The starting design was a nanobody (VHH) set against a nuclear transport factor 2 family protein from Hyphomicrobiales. Structures and binding outcomes alike were computed, and none was measured. Residues are numbered sequentially along each chain, without an antibody numbering scheme.

Target sequence: MNDVKILNAEELLLRSLELLPRDLDTWVALFAEDAVFELPYAGTFDAPTRRDGREAILGGMTWFMSLINDLKIGDVTVHTVAGRDAVVAEYAATGKMSANGRSFDQIYIVRVEARDGLIIHFTEYFDTLRFKNHLEG

Starting binder sequence: QVQLVESGGGLVQAGGSLRLSCTASGRTFGITANAWFRQAPGKEREFLATVLWDDGYEYYMDSVKGRFTISRDKGKNTVYLQMDSLKPEDTAVYYCTAFLRDPNNKLYWGQGTQVTVSS

Predicted complex (target, then binder):
């Protein structure tokens, strides 16, 4: 009998951070087919604040990852949510802008909720001014 | 591999308009986004605008918002950049890009087209 490993929200978050820099197809497979990815602060520069389903989630992340080389994620702190298969986490990212090689850096707070070993809701809060400044070059 | 070819560049007076085109050929399945960049002489390449294929989301840098419009014709594998109210500081080589979702997960670049805006 295979030992089927059912990942909880913390394990799913950590796995997602490991996969994001190197394998987007495996990364998006951590999400339920009807999962929701939210970016509540993205509306401050007219970006979509919500993507529904794997296809839309992959599309948005694919675009983001096209802008960044050598993405590294660190300083991860995870807080469990009592009574739910969910976590809140803080982490930082660094890398290089693909267009000009300048440094990229960002800080995050995320909320990840899981069900049956898959992410069903991922909410990401990021520094929108920092991101816009990196795009401007 | 995908190949991108830009066209539509040239010389234009300040206040004028140009429409750049970029046509993709080769292995074009899996393109998920297009973007335009430019590089002025002696400057670093800068991002201008993008369009995502899944939901049509468009994003523009402040320097071109309201003056430039990105669009695409999925049937022709072509992305456009309509540039209005051109200024001398818009003078640059303009590059189109496509992002393919494949094992490399990276941005593919065209060769660029020169835009020159005279004062």
């Amino acid at each position: 009998m295979n030992d089927v490993k059912i990942l909880n929200a913390e394990e799913l978050l950590l796995r997602s951070l490991e996969l994001l820099p190197r394998d987007l197809d495996t990364w998006v497979a951590l999400f339920a087919e009807d999962a929701v990815f939210e970016l509540p602060y993205a509306g401050t520069f007219d970006a979509p604040t919500r993507r529904d389903g794997r296809e839309a989630i992959l599309g948005g992340m694919t675009w983001f990852m096209s802008l960044i080389n050598d993405l590294k994620i660190g300083d991860v702190t995870v807080h469990t949510v009592a009574g739910r298969d969910a976590v809140v986490a803080e982490y930082a990212a660094t890398g290089k802008m693909s267009a000009n090689g300048r440094s990229f850096d960002q800080i995050y707070i995320v909320r990840v909720e899981a069900r049956d070993g898959l992410i069903i809701h991922f909410t990401e809060y990021f520094d929108t001014l920092r991101f816009k400044n990196h795009l401007e070059g | 591999q995908v190949q991108l070819v830009e066209s539509g560049g040239g010389l234009v007076q300040a206040g004028g308009s140009l429409r750049l085109s970029c046509t993709a050929s080769g292995r074009t399945f899996g393109i998920t986004a297009n973007a335009w960049f430019r590089q002025a002489p002696g400057k670093e390449r800068e991002f201008l605008a993008t369009v995502l294929w899944d939901d049509g989301y468009e994003y523009y840098m402040d320097s071109v918002k309201g003056r430039f419009t990105i669009s695409r014709d999925k049937g022709k594998n072509t992305v456009y950049l309509q540039m209005d109210s051109l200024k001398p500081e818009d003078t640059a080589v303009y590059y189109c890009t496509a992002f393919l979702r494949d094992p490399n997960n990276k941005l593919y670049w065209g060769q660029g087209t020169q835009v020159t805006v005279s004062s």

The binder lay across a target helix, with Ala33, Phe47, Thr50 and Leu52 gathered around the target's Trp63. In CDR3, Phe99 rested on the target's Thr62 and Ser66, and Arg101 formed a salt bridge with its Asp25. Tyr57 of CDR2 covered the target's Ala47 and Pro48, while framework residues added packing and salt bridges. Each candidate was compared with the baseline, the best design up to that point.

With F99R, predicted binding came out weaker than for the baseline. The binder's Phe99 had packed against the target's Thr62 and Ser66, but the arginine candidate could not be placed reliably. A flexible, charged chain was probably a poor substitute for a flat ring on this uncharged patch.

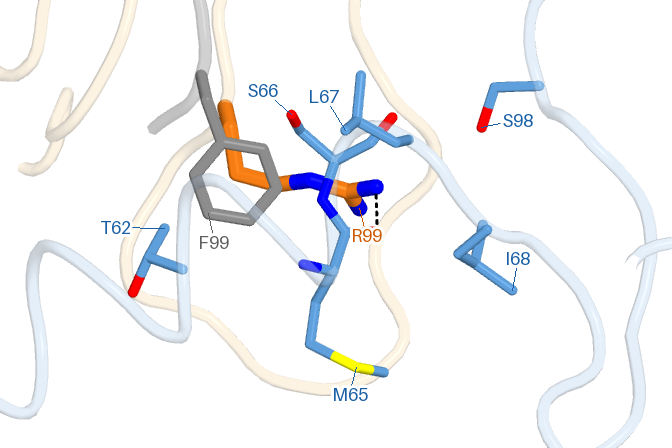
F99R near the target's Thr62, Met65 and Ser66, with the old side chain in gray, the new one in orange and target residues in blue. Here and below, any dashes link polar atoms that lie close in one sampled model; some don't hold up in repeat predictions, and the text doesn't count them.

After Y57V, the binder showed about the same computed affinity as the baseline, which was retained. Valine lost the tyrosine's contact with the target's Ala47 but still reached Pro48, suggesting that a small nonpolar group could supply what tyrosine had contributed.

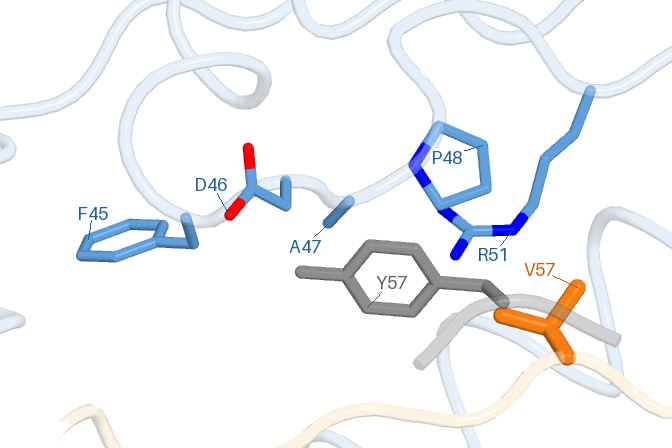
Y57V beside the target's Ala47 and Pro48.

Relative to the baseline, D102G made the modelled interaction stronger, and it was carried forward. The binder's Asp102 in CDR3 had no steady contact, and glycine only grazed the target's Arg22, Asp23 and Leu24. Elsewhere, the binder's Arg45 gained a hydrogen bond to the backbone of target Ala99, and its Leu52 reached target Gly59, although its Tyr57 left target Ala47 and its Asp62 neared the like-charged target Asp46. Removing a negative charge near the target's Asp23, or freeing the loop backbone, may have let the binder settle better.

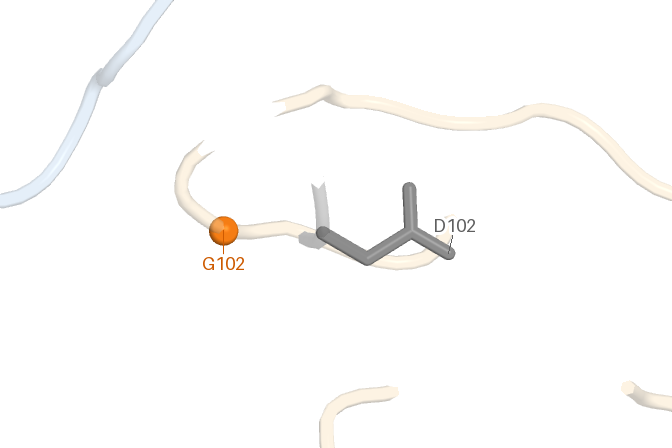
D102G, with the old binder laid onto the new pose and no target residue close enough to be drawn.

With L52Y, predicted binding was far weaker than for the baseline. The binder's Leu52 in CDR2 had fitted against the target's Gly59 and Trp63, whereas tyrosine yielded no dependable pose. A glycine leaves a shallow hollow on a helix, and this one may have suited leucine but not a long, rigid ring.

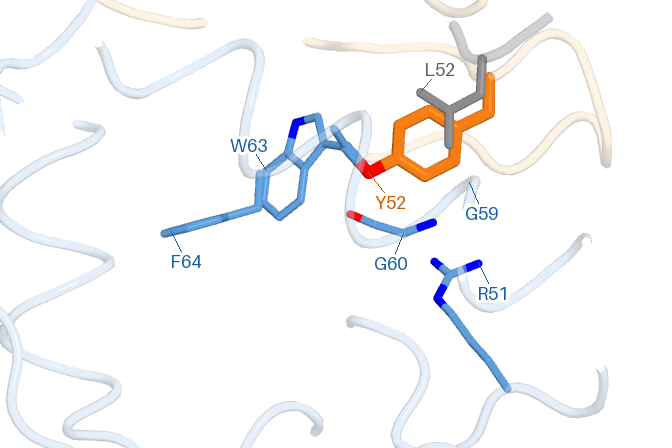
L52Y near the target's Gly59, Gly60 and Trp63.

After F99H and R101Q together, the binder showed a large loss in computed affinity, and its placement became uncertain. In the baseline, Phe99 had touched the target's Leu24, Thr62, Met65 and Ser66, while Arg101 lay along the target's Leu24 and Leu58 and paired with its Asp25. Histidine is smaller and more polar than phenylalanine, and glutamine cannot form a salt bridge, so either could have been responsible.

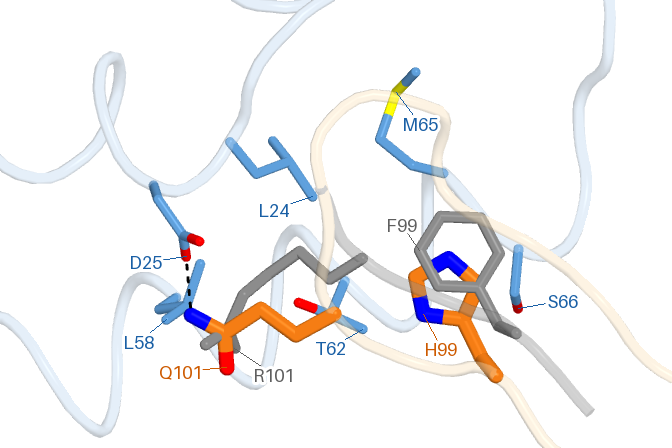
F99H and R101Q near the target's Leu24, Asp25, Thr62 and Ser66.

Relative to the baseline, D55E with F99D made the modelled interaction much weaker, leaving no reliable pose. The binder's Asp55 had formed a salt bridge with the target's Arg51, and glutamate kept that charge on a longer chain. Aspartate at 99 put a charge where a ring had met the target's Leu24 and Met65. This seemed the likelier cause, although the two effects were not separated.

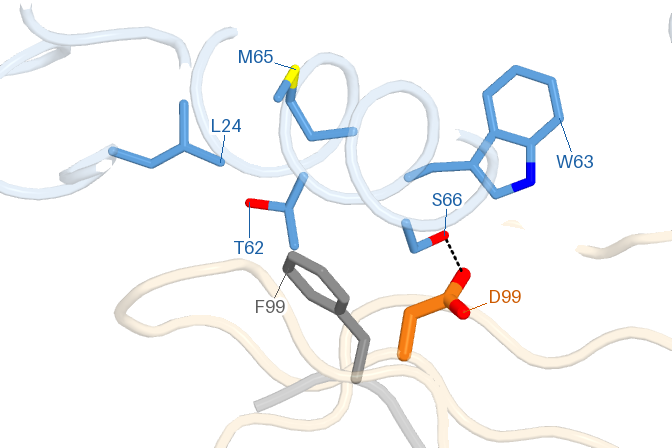
F99D near the target's Leu24, Thr62, Met65 and Ser66.

With L52K, predicted binding fell far below the baseline. No trustworthy pose emerged to replace leucine's packing on the target's Gly59 and Trp63. Lysine would have brought a charge to a close-fitting, nonpolar contact, where shedding its water would be costly.

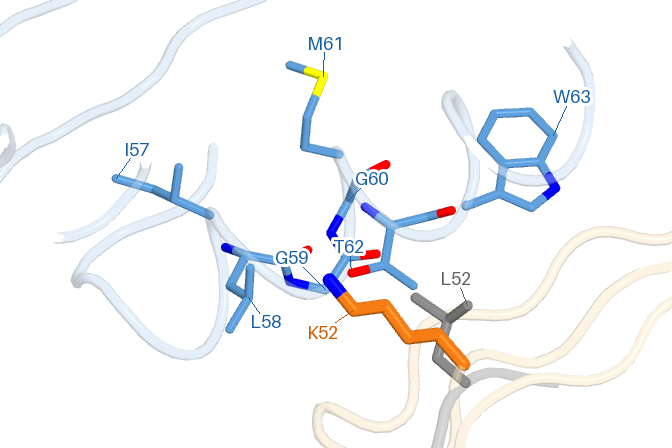
L52K near the target's Gly59 and Trp63, with the variant laid onto the earlier design's pose.

After L52R, the binder showed a large drop in computed affinity and could not be positioned with confidence. Arginine can stack on tryptophan, but its length and charge apparently did not suit the space that leucine had filled beside the target's Gly59 and Trp63.

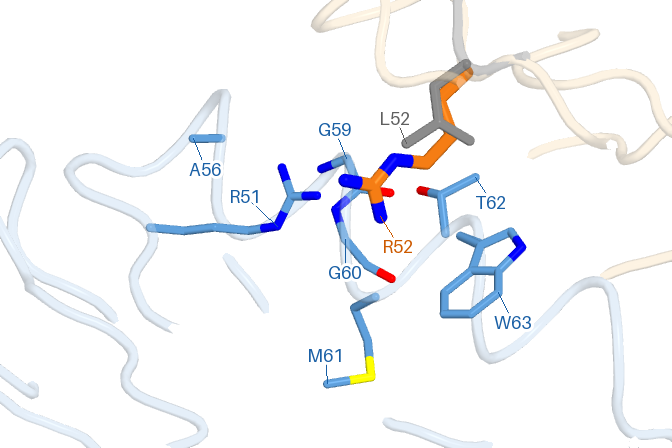
L52R near the target's Gly59, Gly60 and Trp63, with the variant laid onto the earlier design's pose.

Relative to the baseline, Y57W made the modelled interaction much stronger, and it joined D102G in the new baseline. Tyrosine had packed only on the target's Pro48, whereas tryptophan touched both Pro48 and Trp63. The binder's Tyr59 also gained target Ala47, while its Leu107 left target Ser66. The broad indole plausibly bridged the target's loop and helix, which neither tyrosine nor valine had done.

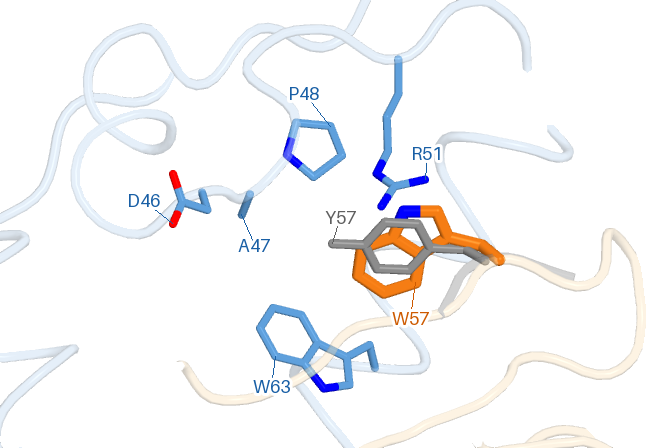
Y57W beside the target's Pro48 and Trp63.

With W57F and N105T, predicted binding came out far weaker than for the baseline. Phenylalanine still touched the target's Pro48 and Trp63, while threonine lost the faint contacts of the binder's Asn105 with target Pro21, Leu24 and Met65. The binder's Tyr59 left target Ala47, its Asp62 approached the like-charged target Glu136, and its Asp55 gained a salt bridge with target Arg51. The smaller ring may have filled the site less fully, but the loss could not be assigned to one substitution.

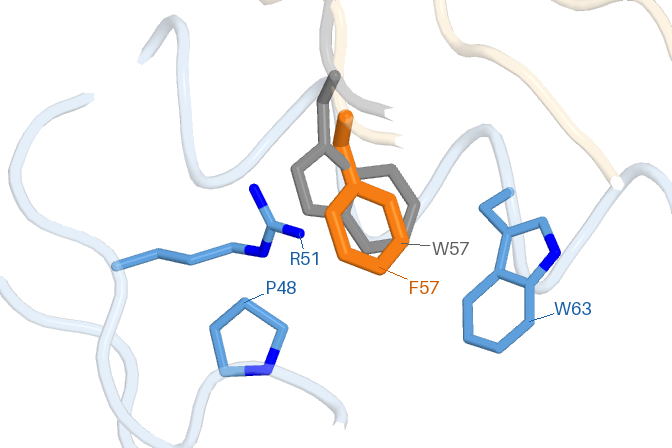
W57F beside the target's Pro48, Arg51 and Trp63.

After T50R, the binder showed a large predicted loss in affinity. Its small Thr50 in CDR2 had sat against the target's Trp63, and arginine left the pose unresolved. There was probably too little room for a long, charged side chain in the middle of the interface.

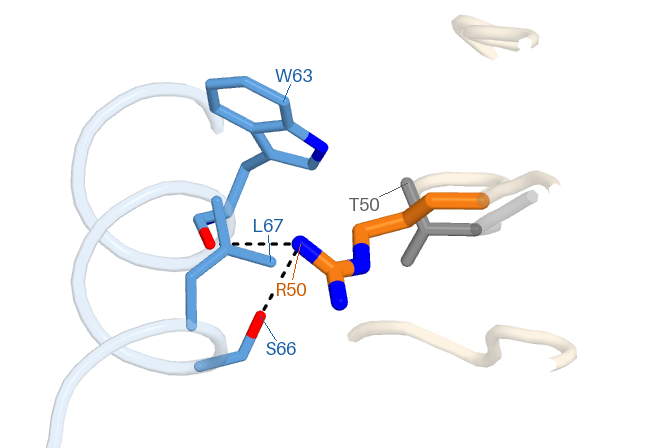
T50R near the target's Trp63, Ser66 and Leu67.

Relative to the baseline, T32H with D54N made the modelled interaction stronger, and both were carried forward. Histidine in CDR1, like the threonine before it, only brushed the target's Thr62. The binder's Asp54 had lacked a steady partner, but asparagine packed on the target's Glu55 and hydrogen-bonded to its backbone. A neutral amide could plausibly approach this acidic residue more easily than a carboxylate, though D54N was not tested alone.

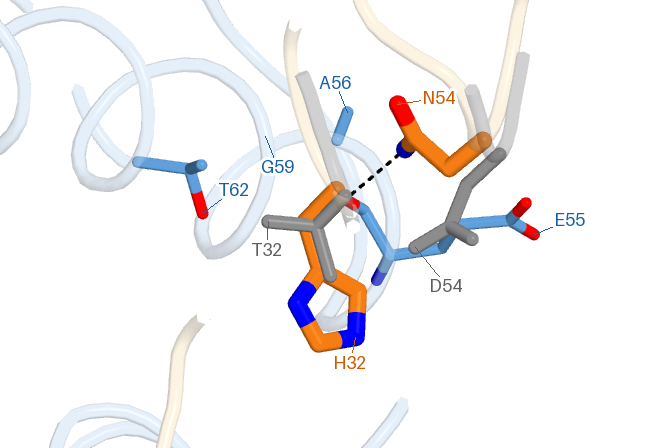
T32H and D54N near the target's Glu55 and Thr62.

With L52G, predicted binding was weaker than for the baseline. Glycine gave up leucine's packing on the target's Gly59 and Trp63, and the binder's Arg45, Asn54 and Arg101 each lost a hydrogen bond. New packing by its Trp57, Phe99 and Arg101 evidently did not compensate. Together with the tyrosine, lysine and arginine results, this suggested a site that needed filling by a nonpolar group of moderate size.

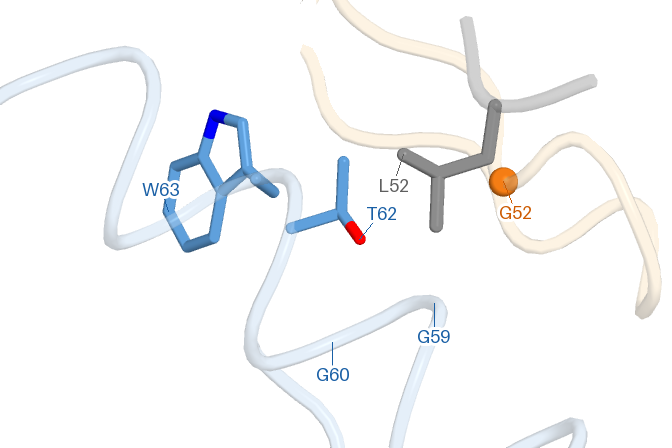
L52G near the target's Gly59 and Trp63.

After F99L, the binder showed a large loss in computed affinity against the baseline. Leucine kept the target's Thr62 and Ser66 but no longer reached Met65. The binder's Arg101 lost its packing on target Leu24 and its hydrogen bond to target Thr62, and its Glu44 lost a hydrogen bond to target Asn100, although its Trp57 gained target Ala47. Nonpolar character alone thus seemed insufficient, and the ring's breadth may also have supported neighbouring contacts.

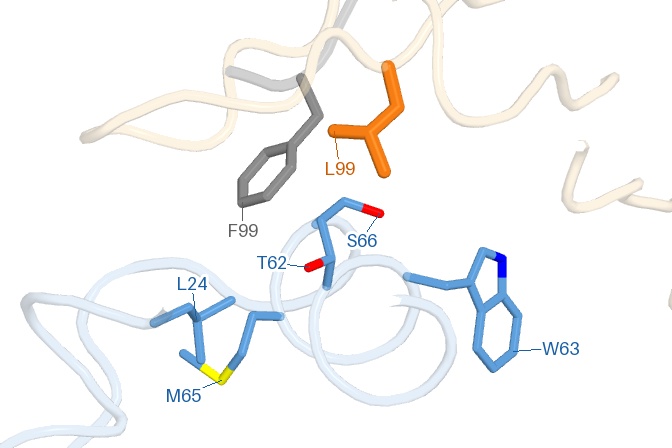
F99L beside the target's Thr62, Met65 and Ser66.

Relative to the baseline, P103R with N104D made the modelled interaction weaker. Before and after, these CDR3 positions only skimmed the target, 103 at Arg22 and Asp23 and 104 at Arg22, and the new charges formed no salt bridges. Farther away, the binder's Tyr59 lost target Ala47 and its Trp109 lost target Ala99. The local contacts did not explain the result, although losing proline may have loosened the loop.

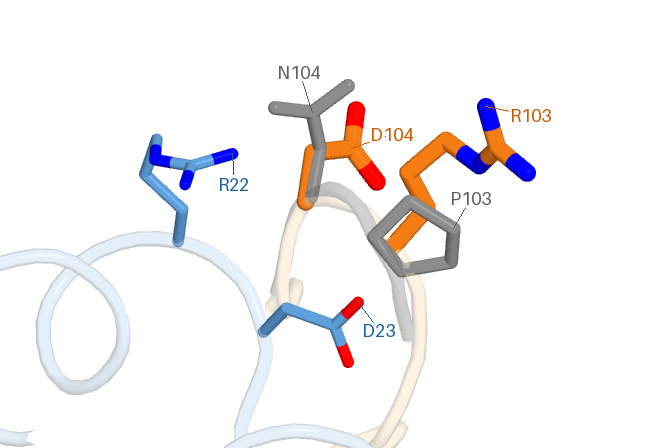
P103R and N104D near the target's Arg22 and Asp23.

The best design carried T32H, D54N, Y57W and D102G. It was predicted to bind far more strongly than the start, with a confidently modelled interface.

Final binder sequence: QVQLVESGGGLVQAGGSLRLSCTASGRTFGIHANAWFRQAPGKEREFLATVLWNDGWEYYMDSVKGRFTISRDKGKNTVYLQMDSLKPEDTAVYYCTAFLRGPNNKLYWGQGTQVTVSS

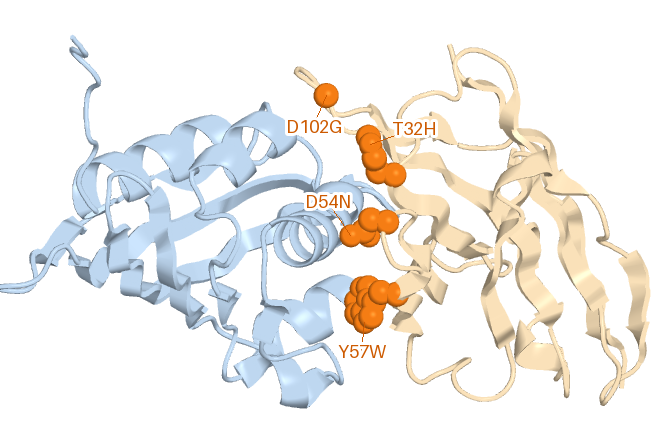
The final complex, with the target in pale blue, the binder in pale orange and the side chains that differ from the start as orange spheres.

Overall, the predictions favored a binder that enclosed the target's Trp63, using a small residue at 50, leucine at 52 and tryptophan at 57, which also covered target Pro48. They favored phenylalanine at 99 against the target's Thr62, Met65 and Ser66. At the edges, they preferred glycine to aspartate at 102 and, in combination with His32, a neutral asparagine at 54 beside the target's Glu55. The best design also kept the salt bridge from Arg101 to target Asp25, the packing of Phe47 and Tyr59 on target Trp63, and the framework salt bridges from Glu44, Asp62 and Lys65 to the target's Arg102, Lys132 and Asp46, though none of these was tested alone. The predictions argued against charge at binder positions 50, 52 and 99, against enlarging or emptying position 52, and against trading the ring at 99 for leucine.